Engineer: The target is a nuclear transport factor 2 family protein from Inhella: MKLWQVALFVALTCALGLAQAGSATPRQAMQAYLADELSGARLDSERWRRFLADRVMAGEGYDESGWDAVDLVTAAHVGPMTCRDARHCTAEVRFVLAPVQVAAAAPEGGAPNARVGEIREGYVLMRAADGWRVAAWPHADPLPRPRVTPKAWQR

The starting antibody Fv, with heavy (HC) and light (LC) chains each numbered sequentially, is: VH: EVHLQQSGPELVKPGASVKMSCKTSGYTADYYVMHWMKQSHGKSLEWIGGIVPGLGVATYNQKFKVRATLTVGRSSSTAYMDLRSLTSEDSAVYYCVRWFYSGKGFTYVWGAGTTVTVSS VL: DIVLTQSPGSLTVSLGQRATISCRASESLLSGGYNYLHWYQQKPGQSPKLLIYRASNLAFGIPARFNGSGSGTDFALTINPVEADDVATYFCQQTLRKARTFGGGTKLEIK

Structure prediction before any mutation:
């Protein structure tokens, strides 16, 4: 087997492996979750079931929270990964709100449309047999409301 | 003040399709979900689905997913619902609903409804 | 889906009296310190009108004689005193879950 054929084979199997399983690291799981969420997967009836299956532990049977609005964010920054053990980590994600969103956003329980500039959200990451996912449970730690980038936004 | 203007009543035959509209006027933003509700005469309401106008993507109640399609008009501030393969059980008033904060509190703004009558 | 059970199905009261309508949820509606339960009034030929949001908050422009109470799985709408303009059907709604659901309704009539 020639060197370029080995390199191509390794690259193809790595890509296929990533497509078929949860993520190899908790940071990769957090990043994969955010990539799908920020593109609008949670809001799309054709994509949200696969999003839950691929990115979220407890996806089967999870009855996602209701929402009446989405957050527009221009950036999401994954903070340090803090691991309790080999199967449980947490991370804080800092979302930078789009200016127009700050004017219209209604925070849970507070006066809406306060200029915040940022949202900080805590996530739990857990390792299943096939890799890492964001954990969500209906009563203990539900997913926050959806966040999307302006690039996903139609005009 | 936000106002939702819905299209007029529809009288159709079994097996037909209808497309109804909901135009938003007044002060609002495209990231509020536009919800669609069904109310059969003398009965309660059922949620059909919701669409985010700025994204153009929708989520559905599983009961309606096969026969309902939610869309938006990009430049017209109008949401649409297509309902296909109608039966007499689809005779109902269909509402569009949008969540809104007015500075004085939360509210849901409702359209006046579109009456669909499926003749048997 | 979360099932909301309203009782009674219909209620007849005298003007000036108190009316109480209950709504029970098949699972708790409390999340993040808020109860995601709303009350609507619907008169014949009209769209629903929001009365109470998040269990106990009076919607803008709604008279103080409407009051919402309860938490978790058990909620009530109280109208005191009942006036002639209150003849309507009343619905509870939950928005805790993506598939939002409604109670079966309570028809209020005046003697």
């Amino acid at each position: 087997m020639k060197l370029w054929q080995v390199a191509l084979f390794v690259a193809l199997t790595c890509a296929l492996g990533l497509a078929q399983a949860g993520s190899a690291t908790p940071r990769q799981a957090m990043q994969a979750y955010l990539a799908d969420e920020l593109s609008g997967a949670r809001l799309d009836s054709e994509r949200w079931r696969r999003f839950l299956a691929d990115r979220v532990m407890a996806g089967e049977g999870y009855d996602e929270s209701g929402w009446d609005a989405v957050d527009l964010v221009t950036a999401a920054h994954v903070g340090p990964m803090t691991c309790r053990d080999a199967r449980h980590c947490t991370a804080e994600v800092r979302f930078v709100l789009a200016p127009v969103q700050v004017a219209a956003a209604a925070p849970e329980g507070g006066a809406p449309n306060a200029r915040v500039g940022e949202i900080r959200e805590g996530y739990v990451l857990m390792r299943a047999a096939d890799g890492w996912r964001v954990a969500a449970w209906p009563h203990a730690d539900p997913l926050p409301r959806p966040r999307v980038t302006p690039k996903a936004w139609q005009r | 003040e936000v106002h939702l203007q819905q299209s007029g009543p529809e009288l159709v035959k079994p097996g037909a399709s209808v497309k109804m509209s909901c135009k938003t006027s007044g002060y609002t933003a495209d990231y509020y979900v536009m919800h669609w509700m069904k109310q059969s005469h003398g009965k309660s309401l059922e949620w059909i689905g919701g669409i985010v106008p700025g994204l153009g993507v929708a989520t559905y109640n599983q009961k309606f997913k096969v026969r309902a399609t939610l869309t938006v008009g990009r430049s017209s501030s109008t949401a649409y619902m297509d309902l296909r393969s109608l039966t007499s059980e689809d005779s109902a008033v269909y509402y569009c609903v949008r969540w809104f904060y007015s500075g004085k509190g939360f509210t849901y703004v409702w359209g006046a409804g579109t009456t669909v009558t499926v003749s048997s | 889906d979360i099932v909301l059970t309203q009782s009674p199905g219909s209620l007849t009261v005298s003007l000036g009296q108190r009316a109480t309508i209950s709504c029970r949820a098949s699972e708790s509606l409390l999340s993040g310190g808020y109860n995601y339960l709303h009350w609507y009034q619907q008169k014949p030929g009209q769209s629903p009108k929001l009365l109470i949001y998040r269990a106990s908050n009076l919607a803008f422009g709604i008279p103080a004689r409407f009051n919402g109470s309860g938490s978790g799985t058990d909620f009530a709408l109280t109208i005191n005193p009942v006036e002639a303009d209150d003849v309507a059907t009343y619905f509870c709604q939950q928005t805790l879950r993506k598939a939002r659901t409604f109670g079966g309704g309570t028809k209020l009539e005046i003697k």

Analyst: All structures and binding effects here are computed, and would need experiments to confirm them.

Engineer: What happens with HC W99F/Y101F and LC A99V?

Analyst: Predicted affinity rises, and this mutant becomes the incumbent. In CDR-H3, HC Phe99 keeps tryptophan's packing against target Asp68 but gives up Ala106. HC Phe101 grazes target Ala106 and Pro107, where tyrosine had no stable contact. LC position 99 stays off the target. Less polar rings may suit this surface, but no substitution can be credited alone.

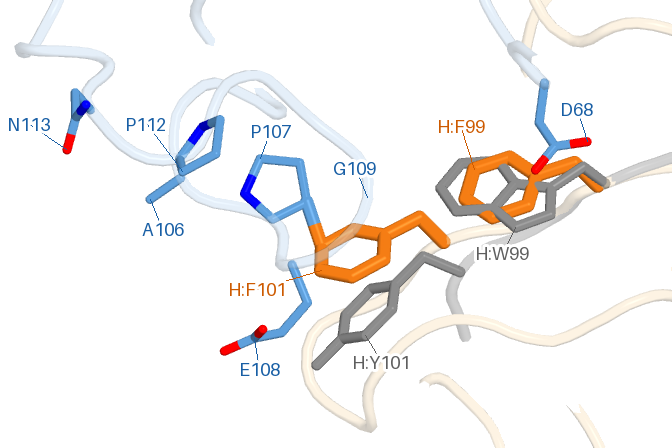
HC W99F/Y101F near target Asp68, Ala106 and Pro107, with old side chains gray, new ones orange and target residues blue. Here and below, any dashes link polar atoms that lie close in one sampled model; a bond that most other predictions lack is treated as absent in the text.

Engineer: How about HC D30Y with LC R100K?

Analyst: Predicted affinity falls sharply, so the incumbent stays. LC Arg100 in CDR-L3 hydrogen-bonds to the target's Trp67 backbone and forms a salt bridge with Asp68, whereas lysine only brushes that loop. Charge is conserved, so the branched guanidinium group may be what matters. HC Tyr30 also loosens the contact aspartate made with target Trp153.

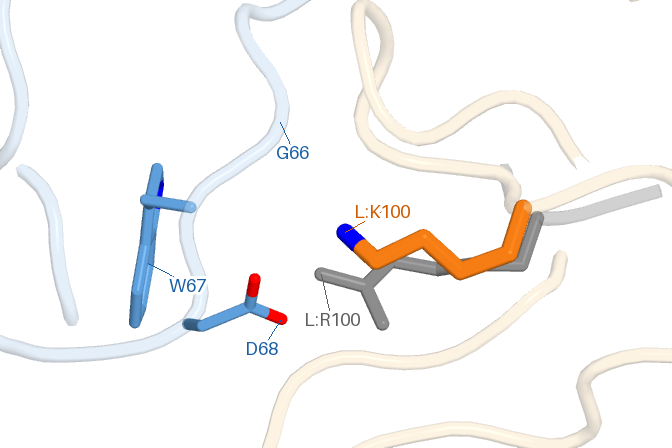
LC R100K beside target Gly66, Trp67 and Asp68.

Engineer: And LC R54E/K98V?

Analyst: It is inferior by the score. LC Arg54 in CDR-L2 binds both the side chain and backbone of target Glu108; glutamate loses those contacts and may be repelled. LC Val98 preserves lysine's backbone bond and packing with target Glu64 and adds Trp67, making the charge reversal the likelier cost.

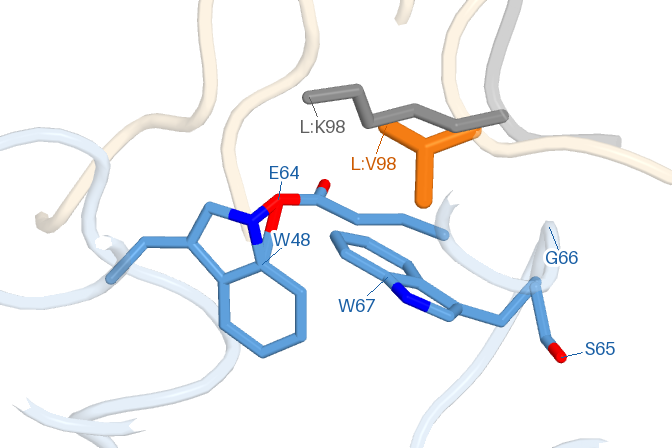
LC K98V with target Glu64 and Trp67.

Engineer: What does HC A29S/T107D do?

Analyst: The pair is predicted to be beneficial and is carried forward. Neither position, in CDR-H1 and CDR-H3 respectively, holds a target contact before or after. HC Tyr31 actually loses packing against target Gln101 and Trp153, and HC Val52 leaves Trp153 too. The contacts do not explain this gain.

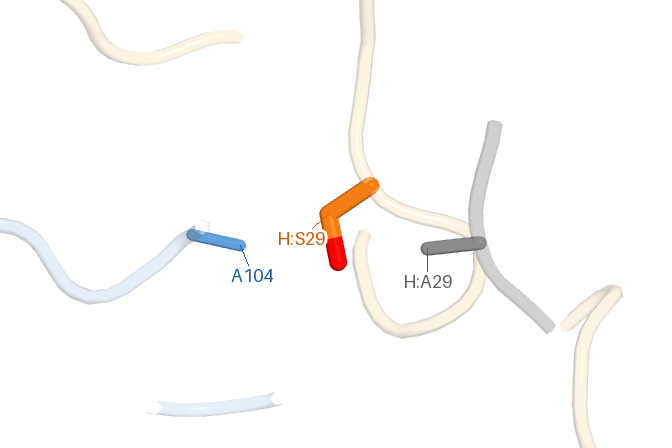
HC A29S with target Ala104.

Engineer: What about HC V52M with LC G32N/R54W?

Analyst: That is far inferior to the incumbent by the score, and the pose moves. HC Met52 in CDR-H2 rests on target Trp67 and Val70 as valine did, though its length may crowd them. LC Trp54 loses arginine's contact with target Glu108, while LC Asn32 skims target Asp141 and Pro142 instead of His139. Any of these could contribute.

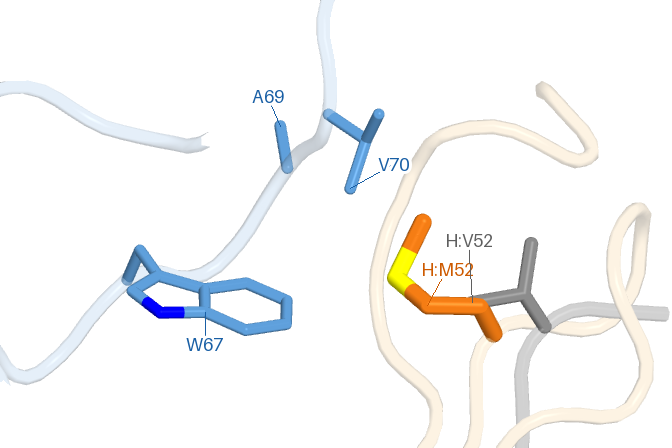
HC V52M beside target Trp67, Ala69 and Val70.

Engineer: How does HC Y27F/F106Y with LC R97L fare?

Analyst: It is predicted to be neutral and is not kept. LC Leu97 in CDR-L3 trades arginine's salt bridge with target Asp63 for packing on Trp137. HC Tyr106 sits more firmly on target Pro107, and HC position 27 remains out of contact. The pose shifts, and LC Ser31 gains a hydrogen bond to target Asp141, so gains may offset losses.

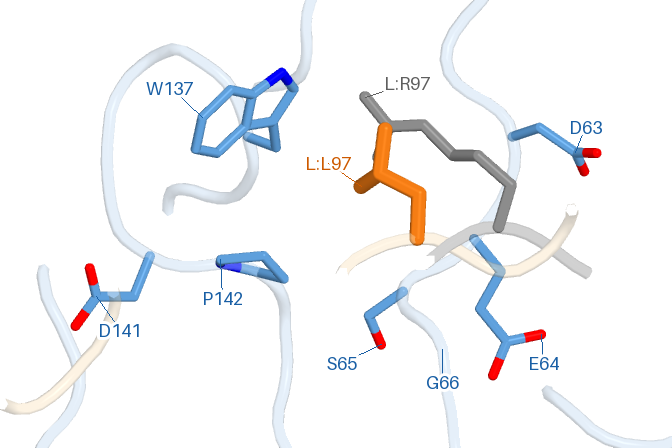
LC R97L with target Asp63, Trp137 and Asp141.

Engineer: And LC Y34P/R97M?

Analyst: Predicted affinity holds level, leaving the incumbent in place. LC Pro34 in CDR-L1 drops tyrosine's contact with target Gly109. LC Met97 still lies against target Asp63 but cannot form a salt bridge. These interactions seem dispensable, although new packing of HC Leu55 on target Val70 may compensate.

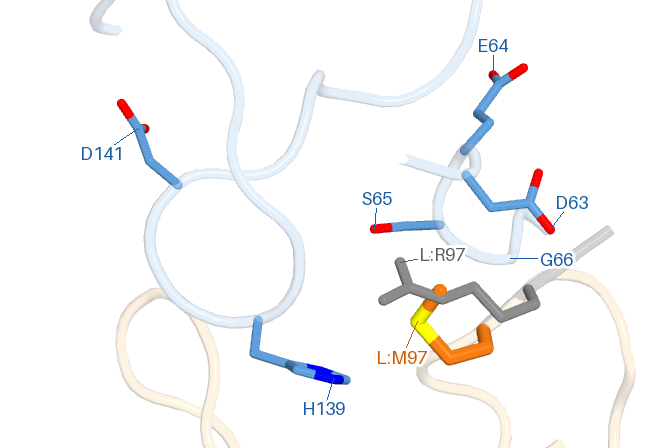
LC R97M near target Asp63 and Glu64.

Engineer: What comes of HC Y31P/F101Y?

Analyst: Predicted affinity falls. HC Pro31 in CDR-H1 retains the backbone bond to target Val70, but packs against Val70, Gln101 and Ala104 in place of Leu72. HC Tyr101 keeps target Pro107 and adds a bond to the Gly109 backbone. In the altered pose, CDR-H2 gains contacts while HC Val52 leaves target Trp67. The new contacts apparently fail to replace the old.

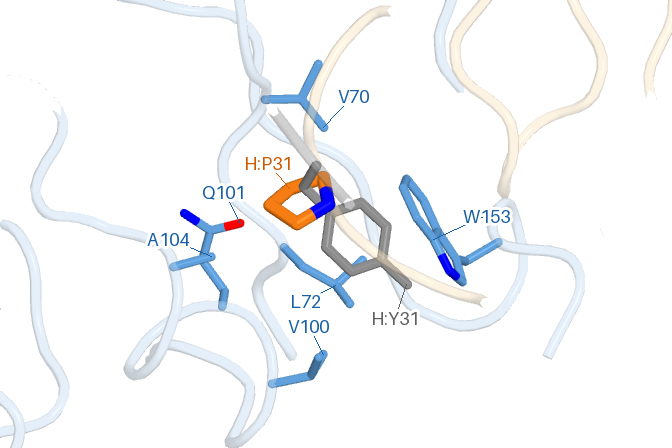
HC Y31P among target Val70, Leu72, Gln101 and Ala104.

Engineer: How about HC L55M with LC S31N/R97N?

Analyst: The combination is predicted to be strongly deleterious. In the incumbent, HC Leu55 rests on target Trp153, LC Arg97 pairs with target Asp63, and LC Ser31 grazes target His139 and Pro142. The mutant cannot be placed reliably, so its contacts are unknown. Earlier mutants tolerate losing that salt bridge, which makes it an unlikely sole cause.

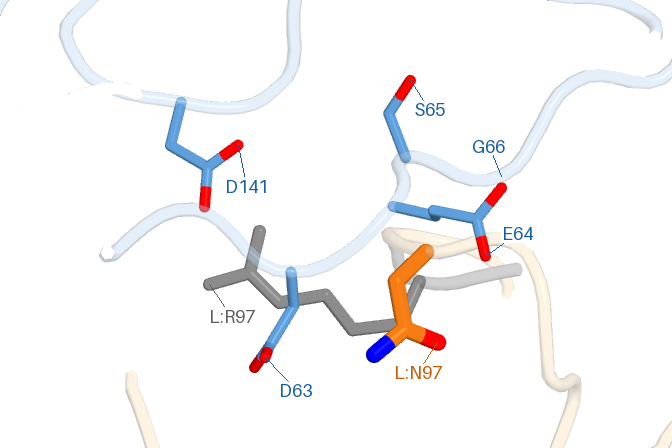
LC R97N laid onto the incumbent's pose, near target Asp63 and Glu64.

Engineer: What about HC V33K/F99G with LC Y34K?

Analyst: It roughly ties by the score and is not adopted. HC Gly99 loses the ring's packing on target Asp68, and LC Lys34 loses target Gly109. HC Lys33 in CDR-H1 keeps valine's contacts with target Trp67 and Asp68 and adds a hydrogen bond to the Trp67 backbone. That bond and fresh packing in a shifted pose may balance the losses.

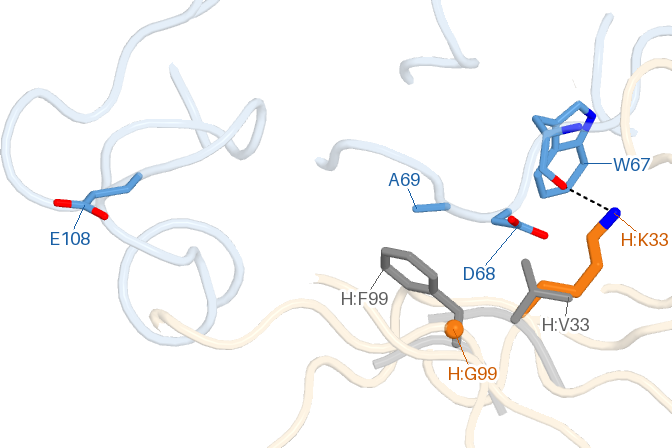
HC V33K/F99G beside target Trp67, Asp68 and Ala69.

Engineer: And HC F101Y with LC R54L?

Analyst: Predicted affinity is essentially unchanged, and the incumbent stands. As the pose adjusts, the ring at HC position 101 moves from target Pro107 to Pro112. LC Leu54 gives up target Glu108 and merely brushes Pro142, suggesting that arginine is not essential there.

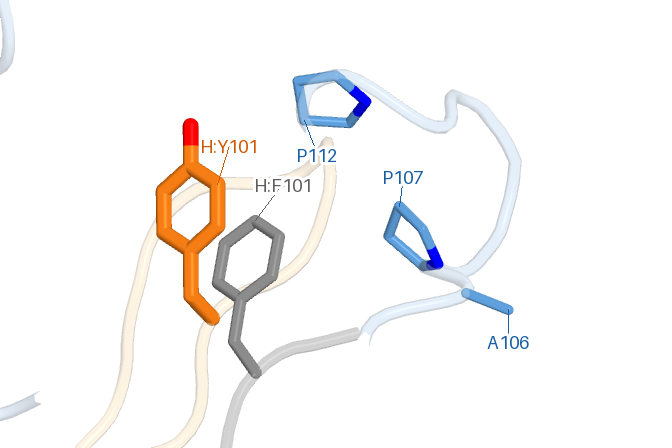
HC F101Y with target Ala106, Pro107 and Pro112.

Engineer: What does HC Y31H/V57M give?

Analyst: An inferior design by the score. HC His31 keeps the backbone bond to target Val70, hydrogen-bonds to Gln101 and touches Trp153, but loses Leu72. HC Met57 in CDR-H2 retains target Leu43 while losing valine's contact with Trp153. The proline mutant also loses target Leu72, hinting that tyrosine's reach matters, though neither mutant isolates it.

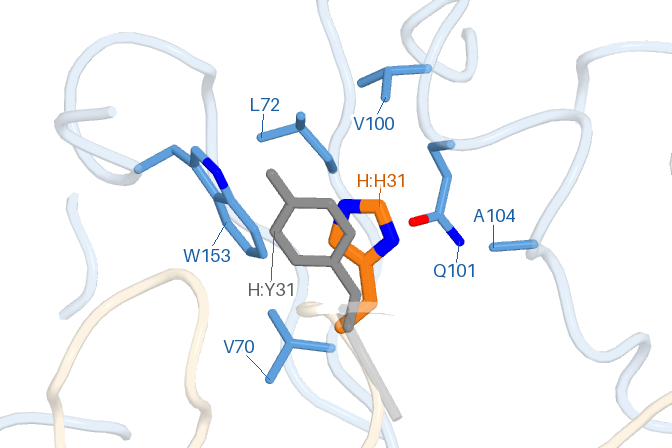
HC Y31H among target Val70, Leu72, Gln101 and Trp153.

Engineer: How does LC G32L/R97K compare?

Analyst: It is predicted to be neutral, so it is set aside. LC Leu32 in CDR-L1 packs against target Asp141, where glycine only skimmed His139. LC Lys97 stays against target Asp63 without the salt bridge, again suggesting that this pairing is replaceable.

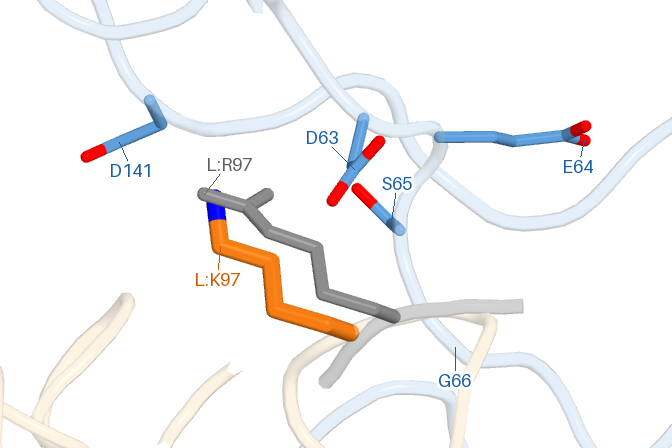
LC R97K near target Asp63 and Asp141.

Engineer: What happens with HC V52T/Y108H?

Analyst: Predicted affinity falls steeply, and no dependable pose emerges. In the incumbent, HC Val52 lies on target Trp67 and Val70, and HC Tyr108 in CDR-H3 packs against and hydrogen-bonds to target Asp68. Threonine would bring a hydroxyl to a nonpolar patch, and the shorter histidine might not reach the aspartate. Either could be responsible.

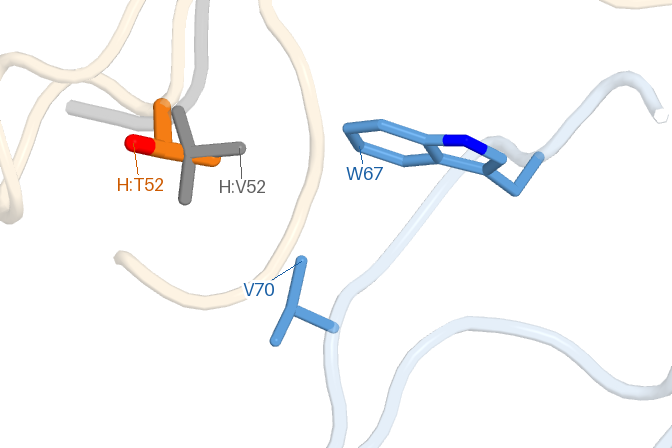
HC V52T laid onto the incumbent's pose, beside target Trp67 and Val70.

Engineer: And HC V52W with LC S31L?

Analyst: By the score it is far inferior, again without a trustworthy pose. LC Ser31 has only glancing contacts with target His139 and Pro142, so suspicion falls on bulky tryptophan against target Trp67 and Val70. With the methionine and threonine mutants, this suggests HC position 52 prefers something small and nonpolar, although each carries other substitutions.

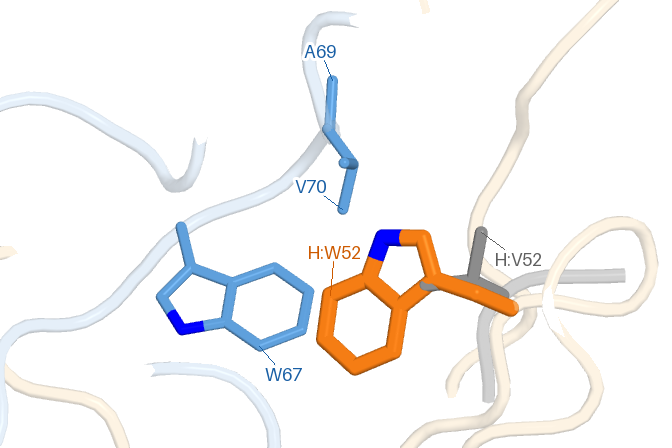
HC V52W laid onto the incumbent's pose, beside target Trp67, Ala69 and Val70.

Engineer: What about HC Y27D/F99G?

Analyst: This pair is predicted to be deleterious. HC Gly99 again loses target Asp68, while HC position 27 makes no lasting contact either way. The pose moves, and LC Lys98 loses a salt bridge to target Glu64. Glycine is tolerated in the mutant carrying HC Lys33, so either compensation is missing here or HC Asp27 disturbs CDR-H1.

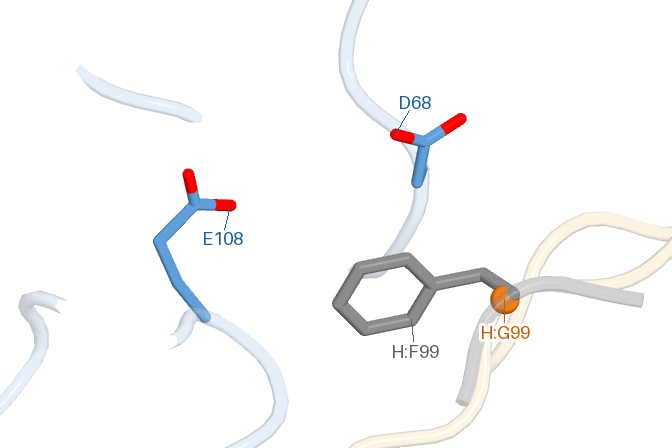
HC F99G with target Asp68 and Glu108.

Engineer: How does HC Y32H with LC K98Y fare?

Analyst: It is superior by the score and becomes the incumbent. HC His32 in CDR-H1 only grazes target Asp68 and Ala69, where tyrosine packed on Ala69. LC Tyr98 in CDR-L3 keeps the backbone bond and packing with target Glu64 but loses the salt bridge. LC Arg97 and Arg100 lose their salt bridges too, while the latter gains packing on target Gly66. These contacts do not clearly account for the improvement.

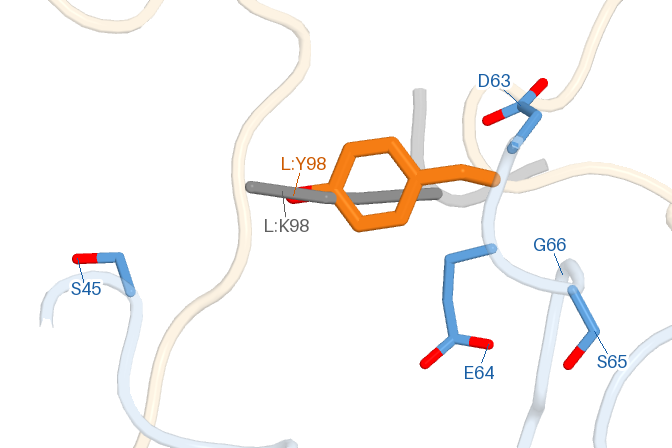
LC K98Y near target Asp63, Glu64 and Ser65.

Engineer: Which design is best overall?

Analyst: This incumbent, carrying HC A29S/Y32H/W99F/Y101F/T107D and LC K98Y/A99V. Its predicted affinity is far above the start's, and its interface is modelled with confidence. Its sequence is: VH: EVHLQQSGPELVKPGASVKMSCKTSGYTSDYHVMHWMKQSHGKSLEWIGGIVPGLGVATYNQKFKVRATLTVGRSSSTAYMDLRSLTSEDSAVYYCVRFFFSGKGFDYVWGAGTTVTVSS VL: DIVLTQSPGSLTVSLGQRATISCRASESLLSGGYNYLHWYQQKPGQSPKLLIYRASNLAFGIPARFNGSGSGTDFALTINPVEADDVATYFCQQTLRYVRTFGGGTKLEIK

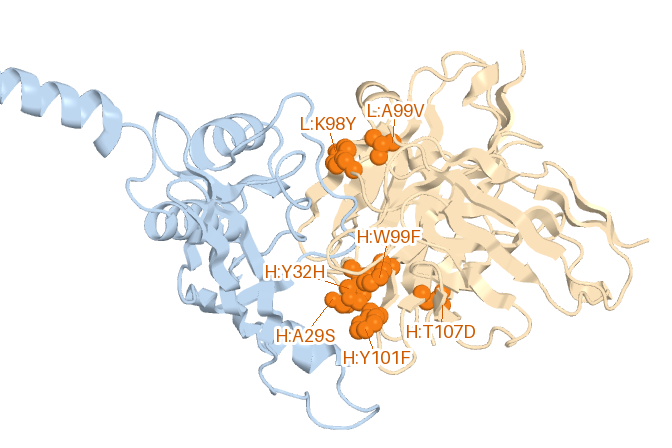
The whole final complex, with the target pale blue, the binder pale orange and side chains that differ from the start as orange spheres.

Engineer: So what does this target want from a binder?

Analyst: The predictions favor holding the target loop from Asp63 to Val70 by its backbone: LC Tyr98 bonds to Glu64, LC Leu96 to Gly66, LC Arg100 to Gly66 and Trp67, HC Val33 to Asp68, and HC Tyr31 to Val70. Target Asp68 also takes hydrogen bonds from HC His35 and Tyr108, with HC Phe99 packed alongside.

Around that loop, they favor nonpolar packing: compact HC Val52 on target Trp67 and Val70, HC Leu55 and Val57 on target Trp153, and the HC Tyr31 ring on target Leu72. Salt bridges from LC positions 97 and 98 appear optional.

They argue against bulky or polar residues at HC position 52, lysine at LC position 100, glutamate or tryptophan at LC position 54, and replacing HC Tyr31, Leu55 or Tyr108. Each warning is an inference from combined substitutions.